The starting design was a 123-residue nanobody, modelled against a polyhydroxyalkanoic acid system family protein from Oxalobacteraceae. It sat mainly on the target's helices, touching them with all three CDR loops and part of its framework. Every structure and effect described here came from prediction, and no binding was measured.

Target sequence: MAEIRIHQPHALTLDRARAAAQAMAERMASEFGASYAWEGDMLRFRQTGAQGTLALLDGEARLELELGGMMSAFASMIEEKLSRKMREIFTA

Starting nanobody, numbered sequentially rather than by an antibody scheme: QVQLQESGGGLVQAGGSLRLSCTTSGLTSSINIMSWFRQAPGEEREFVGAIDWGDGSTDYADSVKGRFTISRDNAKNTFYLQMNSLKTEDTAVYYCAALSFGSRRGGKPRLYWGQGTQVTVSS

Folding the sequences together gives this model.
Amino acid sequence: MAEIRIHQPHALTLDRARAAAQAMAERMASEFGASYAWEGDMLRFRQTGAQGTLALLDGEARLELELGGMMSAFASMIEEKLSRKMREIFTA
Amino acid sequence: QVQLQESGGGLVQAGGSLRLSCTTSGLTSSINIMSWFRQAPGEEREFVGAIDWGDGSTDYADSVKGRFTISRDNAKNTFYLQMNSLKTEDTAVYYCAALSFGSRRGGKPRLYWGQGTQVTVSS
């Protein structure tokens, strides 16, 4: 079991942060079959071998992801890619 | 159907070099990561390194950094592991693996394995 935690500061309004997170979630669902649901200002993801949350806080987005099975062998690459993507989404 | 086949294994002296190939078929554009693992007798399968299909970034286990290099040739549907400065502890069966997150139509994530190729490093 591997765990990824990314804390991404941002200056977006909550509305803009939520729109960005929704667009990312829609892409993940259509391209990778991930399911997602909003729980307030938190986006919950679920996929075979991976699950997690993206919480939209005041001035910060927090991603927590758990990787199971052989997916955990790729945790370093996944974390690096996610950190870059989070920075792109929330500092534009 | 996805198939992976390793080749290029063999016997090599310590300090030598060897290049493994992984020929792929049936892979879709949804393949995200190509990787190498190895397993020595009596040990668990160990991550060696990986390359991201989209942006070409790589990651390697500490034990092989600076000695091993992963590359790909999309025209030949082939994925390589260049092993330099080989040590006796690199002796293992080497497996290529493909991590797919599914098709554009939302298939399930899958990890596909080859059958393995033996690398033996003699002193």

The binder's Ile33, Ser35, Phe37, Leu99, Leu111 and Trp113 covered a hydrophobic patch around the target's Met70, Phe74 and Met77. In CDR2, Asp52 and Asp55 formed salt bridges with the target's Lys81, and Asp55 also with Arg84. This design was the first baseline.

The first candidate had leucine in place of Ile33, methionine in place of Ala50, isoleucine in place of Leu99 and tyrosine in place of Pro109. Predicted binding was weaker. No reliable pose emerged. Three of the original residues lay by the target's Phe74 and Pro109 met its Gln47, so the new shapes may have fitted poorly, though none was tested alone.

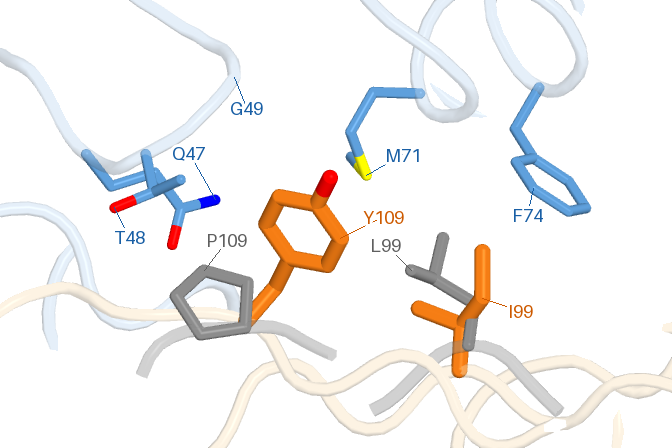
Tyrosine for Pro109 and isoleucine for Leu99 near the target's Gln47, Met71 and Phe74, with old side chains gray, new ones orange and target residues blue. In every panel, a dashed line is a polar contact in that particular model; the description keeps to bonds found in a majority of the models.

Next, CDR3 received tyrosine in place of Ser100, asparagine in place of Arg104, isoleucine in place of Gly107 and leucine in place of Lys108. Computed binding went up, making this the baseline. The original residues had hardly engaged the target. In a shifted pose, Tyr100 met the target's Phe32 and Asn104 made a backbone hydrogen bond with its Lys85. Ile107 and Leu108 settled against the target's Met28, Phe45 and their neighbours. Burying this second hydrophobic patch probably outweighed the contacts lost by the binder's Asp59 and Phe101.

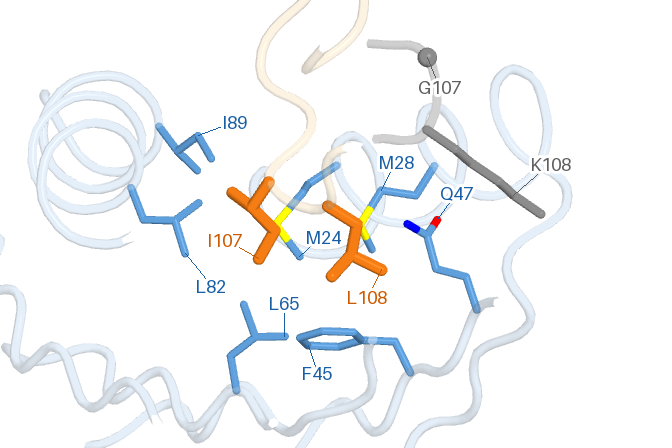
Isoleucine for Gly107 and leucine for Lys108 by the target's Met24, Met28 and Phe45, with the old binder laid onto the new pose.

Alanine in place of Ile51, phenylalanine in place of Asp52, alanine in place of Ser103 and isoleucine in place of Leu111 were together predicted to impair binding severely. The model could not place this binder with confidence. The mutations removed the groups that bonded to the target's Lys81 and Glu31 and reshaped a side chain resting on its Phe74, any of which could have mattered.

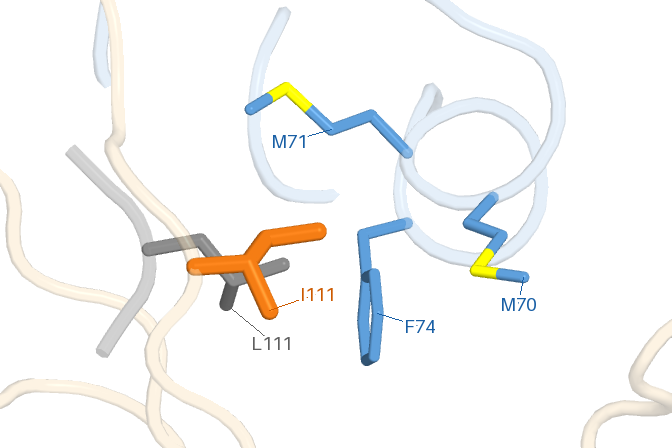
Isoleucine for Leu111 beside the target's Met70, Met71 and Phe74.

With lysine back in place of Leu108, predicted binding was far weaker. No dependable pose remained. Leucine had lain against the target's Met28, Phe45 and Gln47, a largely nonpolar site where a charge would presumably be costly to bury.

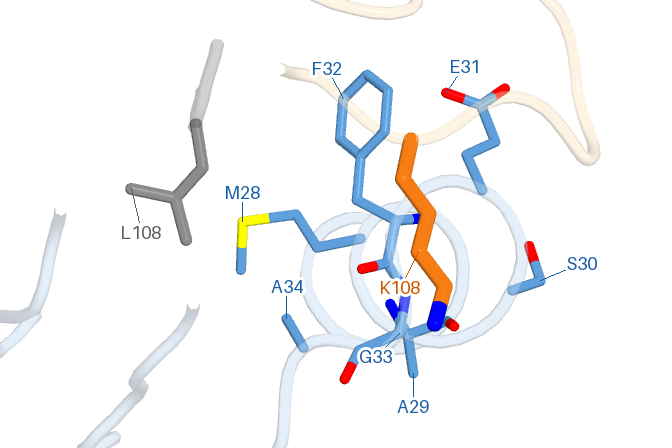
Lysine for Leu108, with the variant laid onto the earlier pose and the target's Met28 to Ala34 drawn.

Phenylalanine in place of Tyr100 left computed binding about level, and the baseline stood. Either ring rested on the target's Phe32, suggesting that the hydroxyl contributed little.

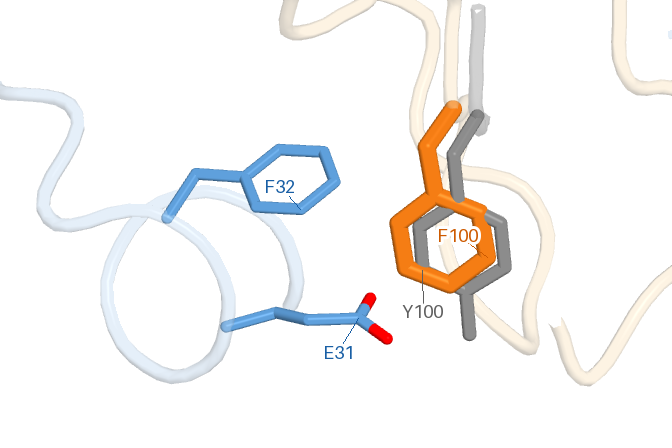
Phenylalanine for Tyr100 beside the target's Glu31 and Phe32.

Lysine in place of Gly102, in CDR3, was predicted to stabilize the complex greatly and joined the baseline. Glycine had only grazed the target's Glu31 and Phe32, whereas lysine lay against both. Its long aliphatic stem probably covered the ring while its charge complemented the glutamate. The binder's Arg105 also reached the target's Arg27, although Ile107 lost some packing.

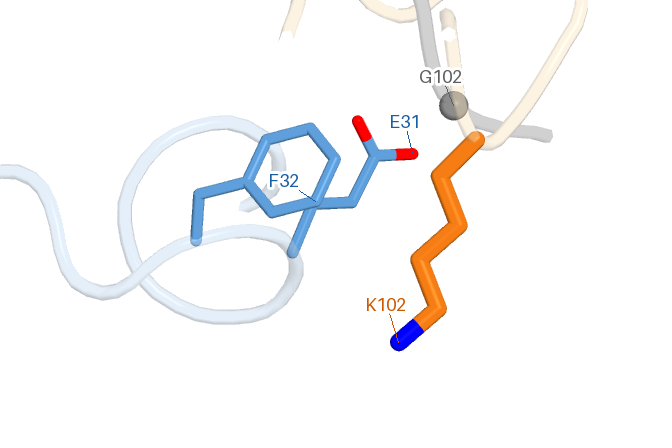
Lysine for Gly102 beside the target's Glu31 and Phe32.

Another candidate combined isoleucine in place of Ala50, tyrosine in place of Asp52, glutamate in place of Arg105 and methionine in place of Leu108. Computed binding fell sharply. Its pose was uncertain. Possible causes included crowding at the target's Phe74 and Met77, loss of the salt bridge to its Lys81, and disturbed CDR3 packing.

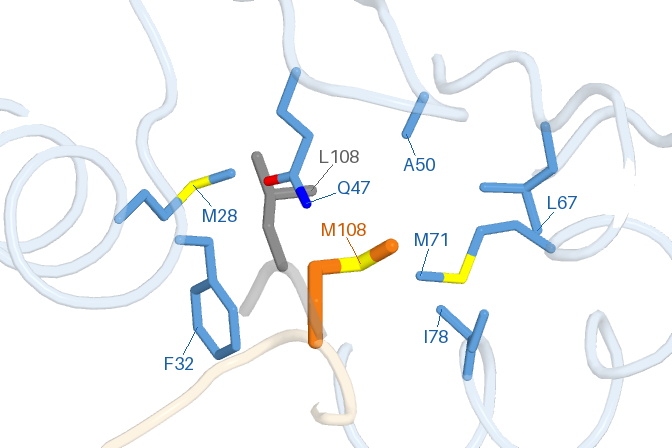
Methionine for Leu108 among the target's Met28, Phe32, Gln47 and Met71.

Glutamate in place of Ile51, tyrosine in place of Asp55, lysine in place of Asn104 and methionine in place of Leu111 left predicted binding essentially unchanged and were not kept. Position 51 still only brushed the target, and Lys104 preserved a backbone bond that needs no particular side chain. Tyr55 traded a salt bridge for packing on the target's Arg84, while Met111 extended to its Met71. These positions seemed tolerant, though gains and losses may have cancelled.

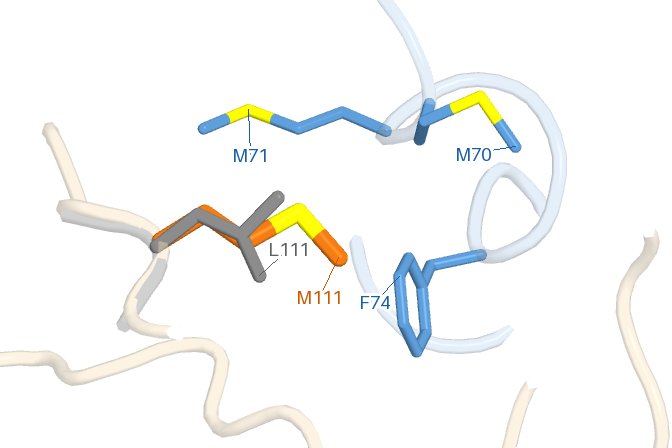
Methionine for Leu111 beside the target's Met70, Met71 and Phe74.

A candidate with histidine in place of Tyr100, leucine in place of Phe101, phenylalanine in place of Leu108 and isoleucine in place of Leu111 was predicted to bind much more weakly. It had no convincing pose. All four original residues had packed against the target, Phe101 along its Lys81 and Lys85, so the loss could not be assigned to one.

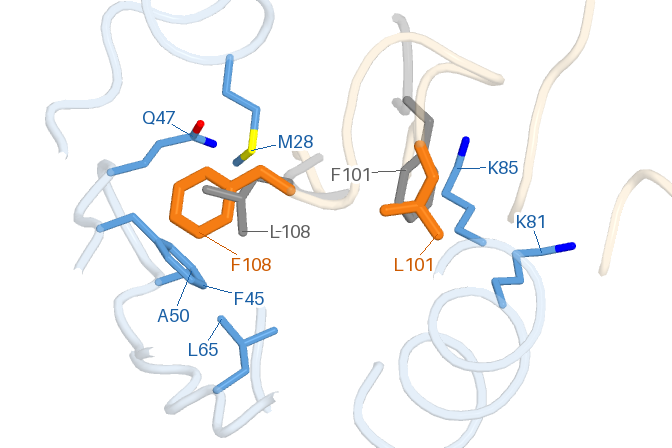
Phenylalanine for Leu108 and leucine for Phe101, with the target's Met28, Phe45, Lys81 and Lys85.

Aspartate in place of Ser35, valine in place of Ile51, arginine in place of Ser57 and phenylalanine in place of Tyr100 sent computed binding steeply down. Arg57 gained a salt bridge with the target's Glu80, but Asp35 put a charge against its Phe74, a likely penalty. The binder's Leu111 lost that ring, Phe100 made no consistent contact, and Ser103 lost its bond to the target's Glu31.

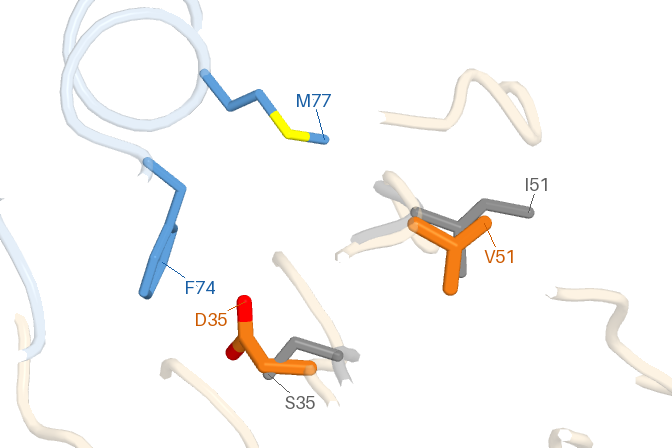
Aspartate for Ser35 and valine for Ile51 near the target's Phe74 and Met77.

Methionine in place of Ser35, on its own, was predicted to destabilize the complex greatly. It still touched the target's Phe74, but the binder's Ile33 no longer did. This CDR1 position apparently had little room, even for a hydrophobic side chain.

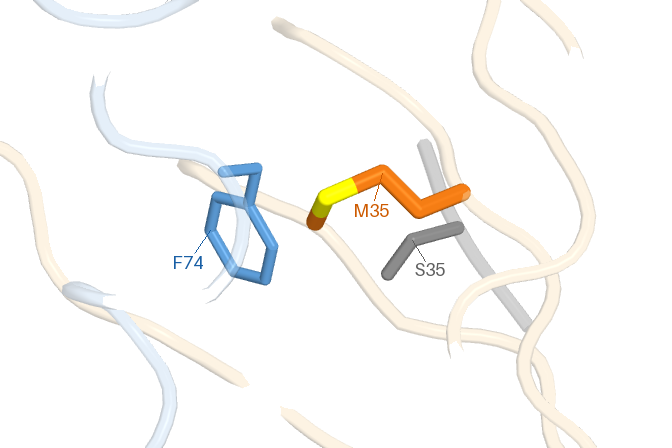
Methionine for Ser35 beside the target's Phe74.

With aspartate in place of Ser30, glutamine in place of Asp59, glycine in place of Tyr100 and isoleucine in place of Ser103, predicted binding was far weaker. Asp30 stayed clear of the target, and Gln59 gained packing on its Met77. However, CDR3 lost Tyr100's contact with the target's Phe32 and hydrogen bonds to its Glu31 and Lys85, which probably cost more.

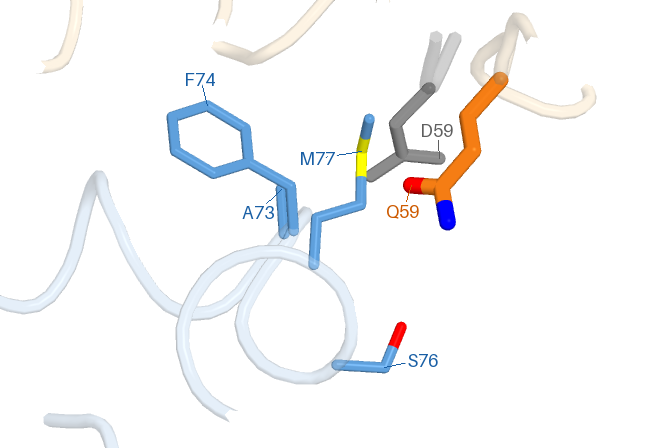
Glutamine for Asp59 near the target's Ser76 and Met77.

Tyrosine in place of Phe101 was predicted to improve binding and entered the baseline. Both rings lay along the target's Lys81 and Lys85, where a hydroxyl might suit the charged surroundings. The binder's Ile31 gained a backbone hydrogen bond with that Lys81, but other contacts were lost and like charges drew closer, so the contacts did not fully explain the gain.

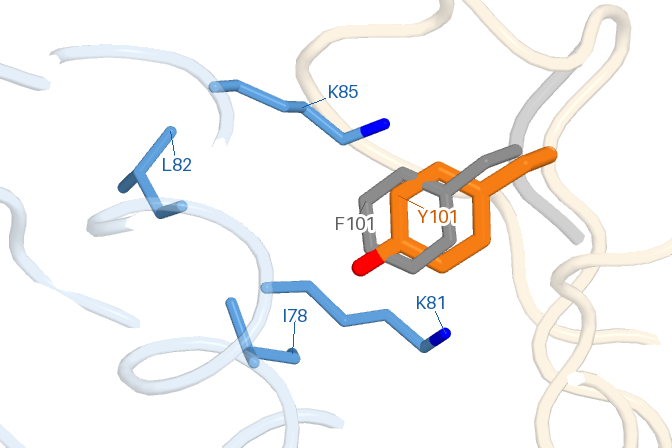
Tyrosine for Phe101 beside the target's Lys81 and Lys85.

Computed binding dropped steeply with leucine in place of Met34, phenylalanine in place of Lys102, leucine in place of Ile107 and lysine in place of Leu108. No pose could be trusted. Lys108 had already been damaging alone, and Phe102 lacked the amine with which lysine could bond to the target's Glu31 backbone.

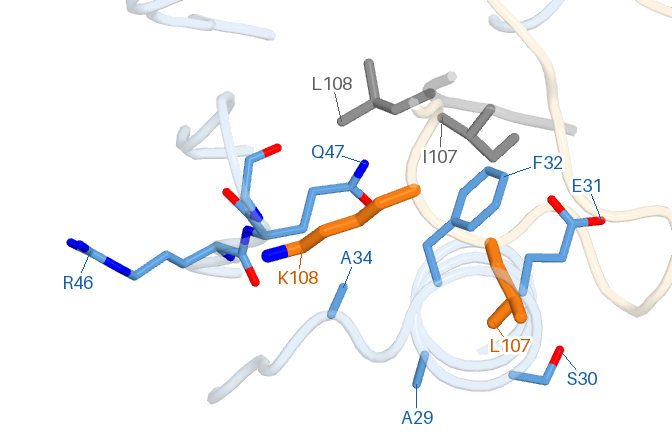
Lysine for Leu108 and leucine for Ile107, with the variant laid onto the earlier pose and the target's Glu31, Phe32 and Gln47 drawn.

Serine in place of the binder's Ala50 made predicted binding weaker. Alanine had sat against the target's Met77, which serine scarcely reached. A polar hydroxyl probably suited that greasy surface less well.

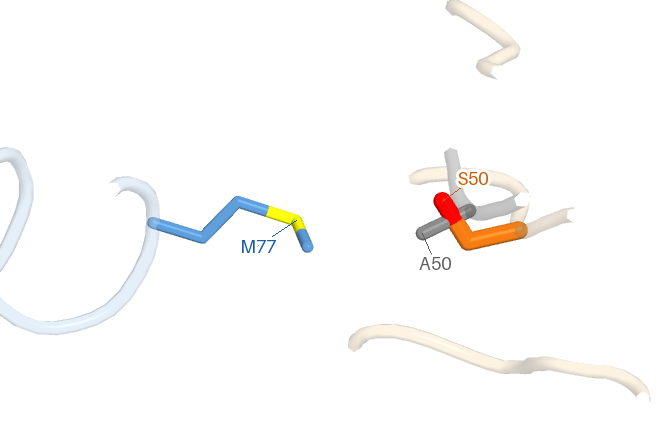
Serine for Ala50 beside the target's Met77.

Isoleucine in place of Ser103, this time alone, was predicted to impair binding markedly. Serine's hydrogen bond to the target's Glu31 gave way to packing on its Lys81 and Lys85, and the binder's Ile31 and Ile33 lost contact with that Lys81. The added packing apparently did not repay those losses.

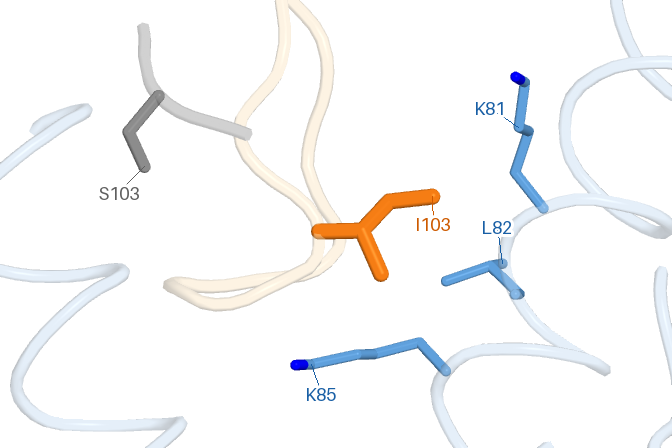
Isoleucine for Ser103 by the target's Lys81, Leu82 and Lys85, with the old binder laid onto the new pose.

The best design carried Tyr100, Tyr101, Lys102, Asn104, Ile107 and Leu108, all in CDR3. Its interface was confidently modelled, and its predicted binding was far stronger than that of the start.

Final nanobody: QVQLQESGGGLVQAGGSLRLSCTTSGLTSSINIMSWFRQAPGEEREFVGAIDWGDGSTDYADSVKGRFTISRDNAKNTFYLQMNSLKTEDTAVYYCAALYYKSNRGILPRLYWGQGTQVTVSS

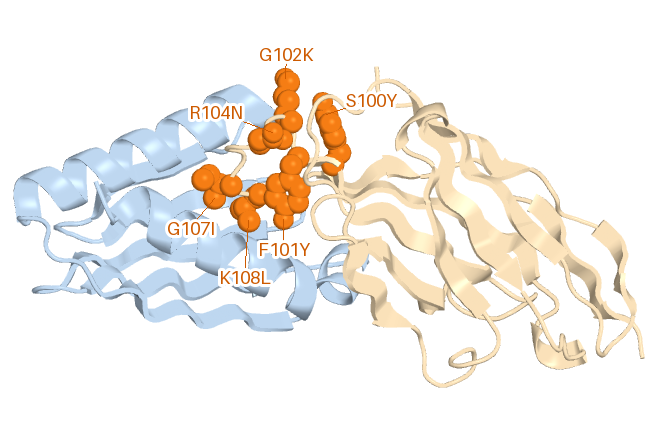
The final complex, with the target pale blue, the binder pale orange and side chains that differ from the start as orange spheres.

The predictions favored a binder that covered two hydrophobic patches. The target's Met70, Phe74 and Met77 took Ile33, Phe37, Leu99, Leu111 and Trp113, with small residues at binder positions 35 and 50. The patch around the target's Met24, Met28 and Phe45 took the aliphatic Ile107 and Leu108.

Around these patches, the predictions favored an aromatic ring at 100 against the target's Phe32, tyrosine at 101 along its Lys81 and Lys85, and Lys102 and Ser103 bonding to its Glu31. Asp52 kept a salt bridge with the target's Lys81, though its value was never isolated. The changes to avoid were lysine at 108, bulk or probably charge at 35, a polar group at 50 and a bulky hydrophobe at 103.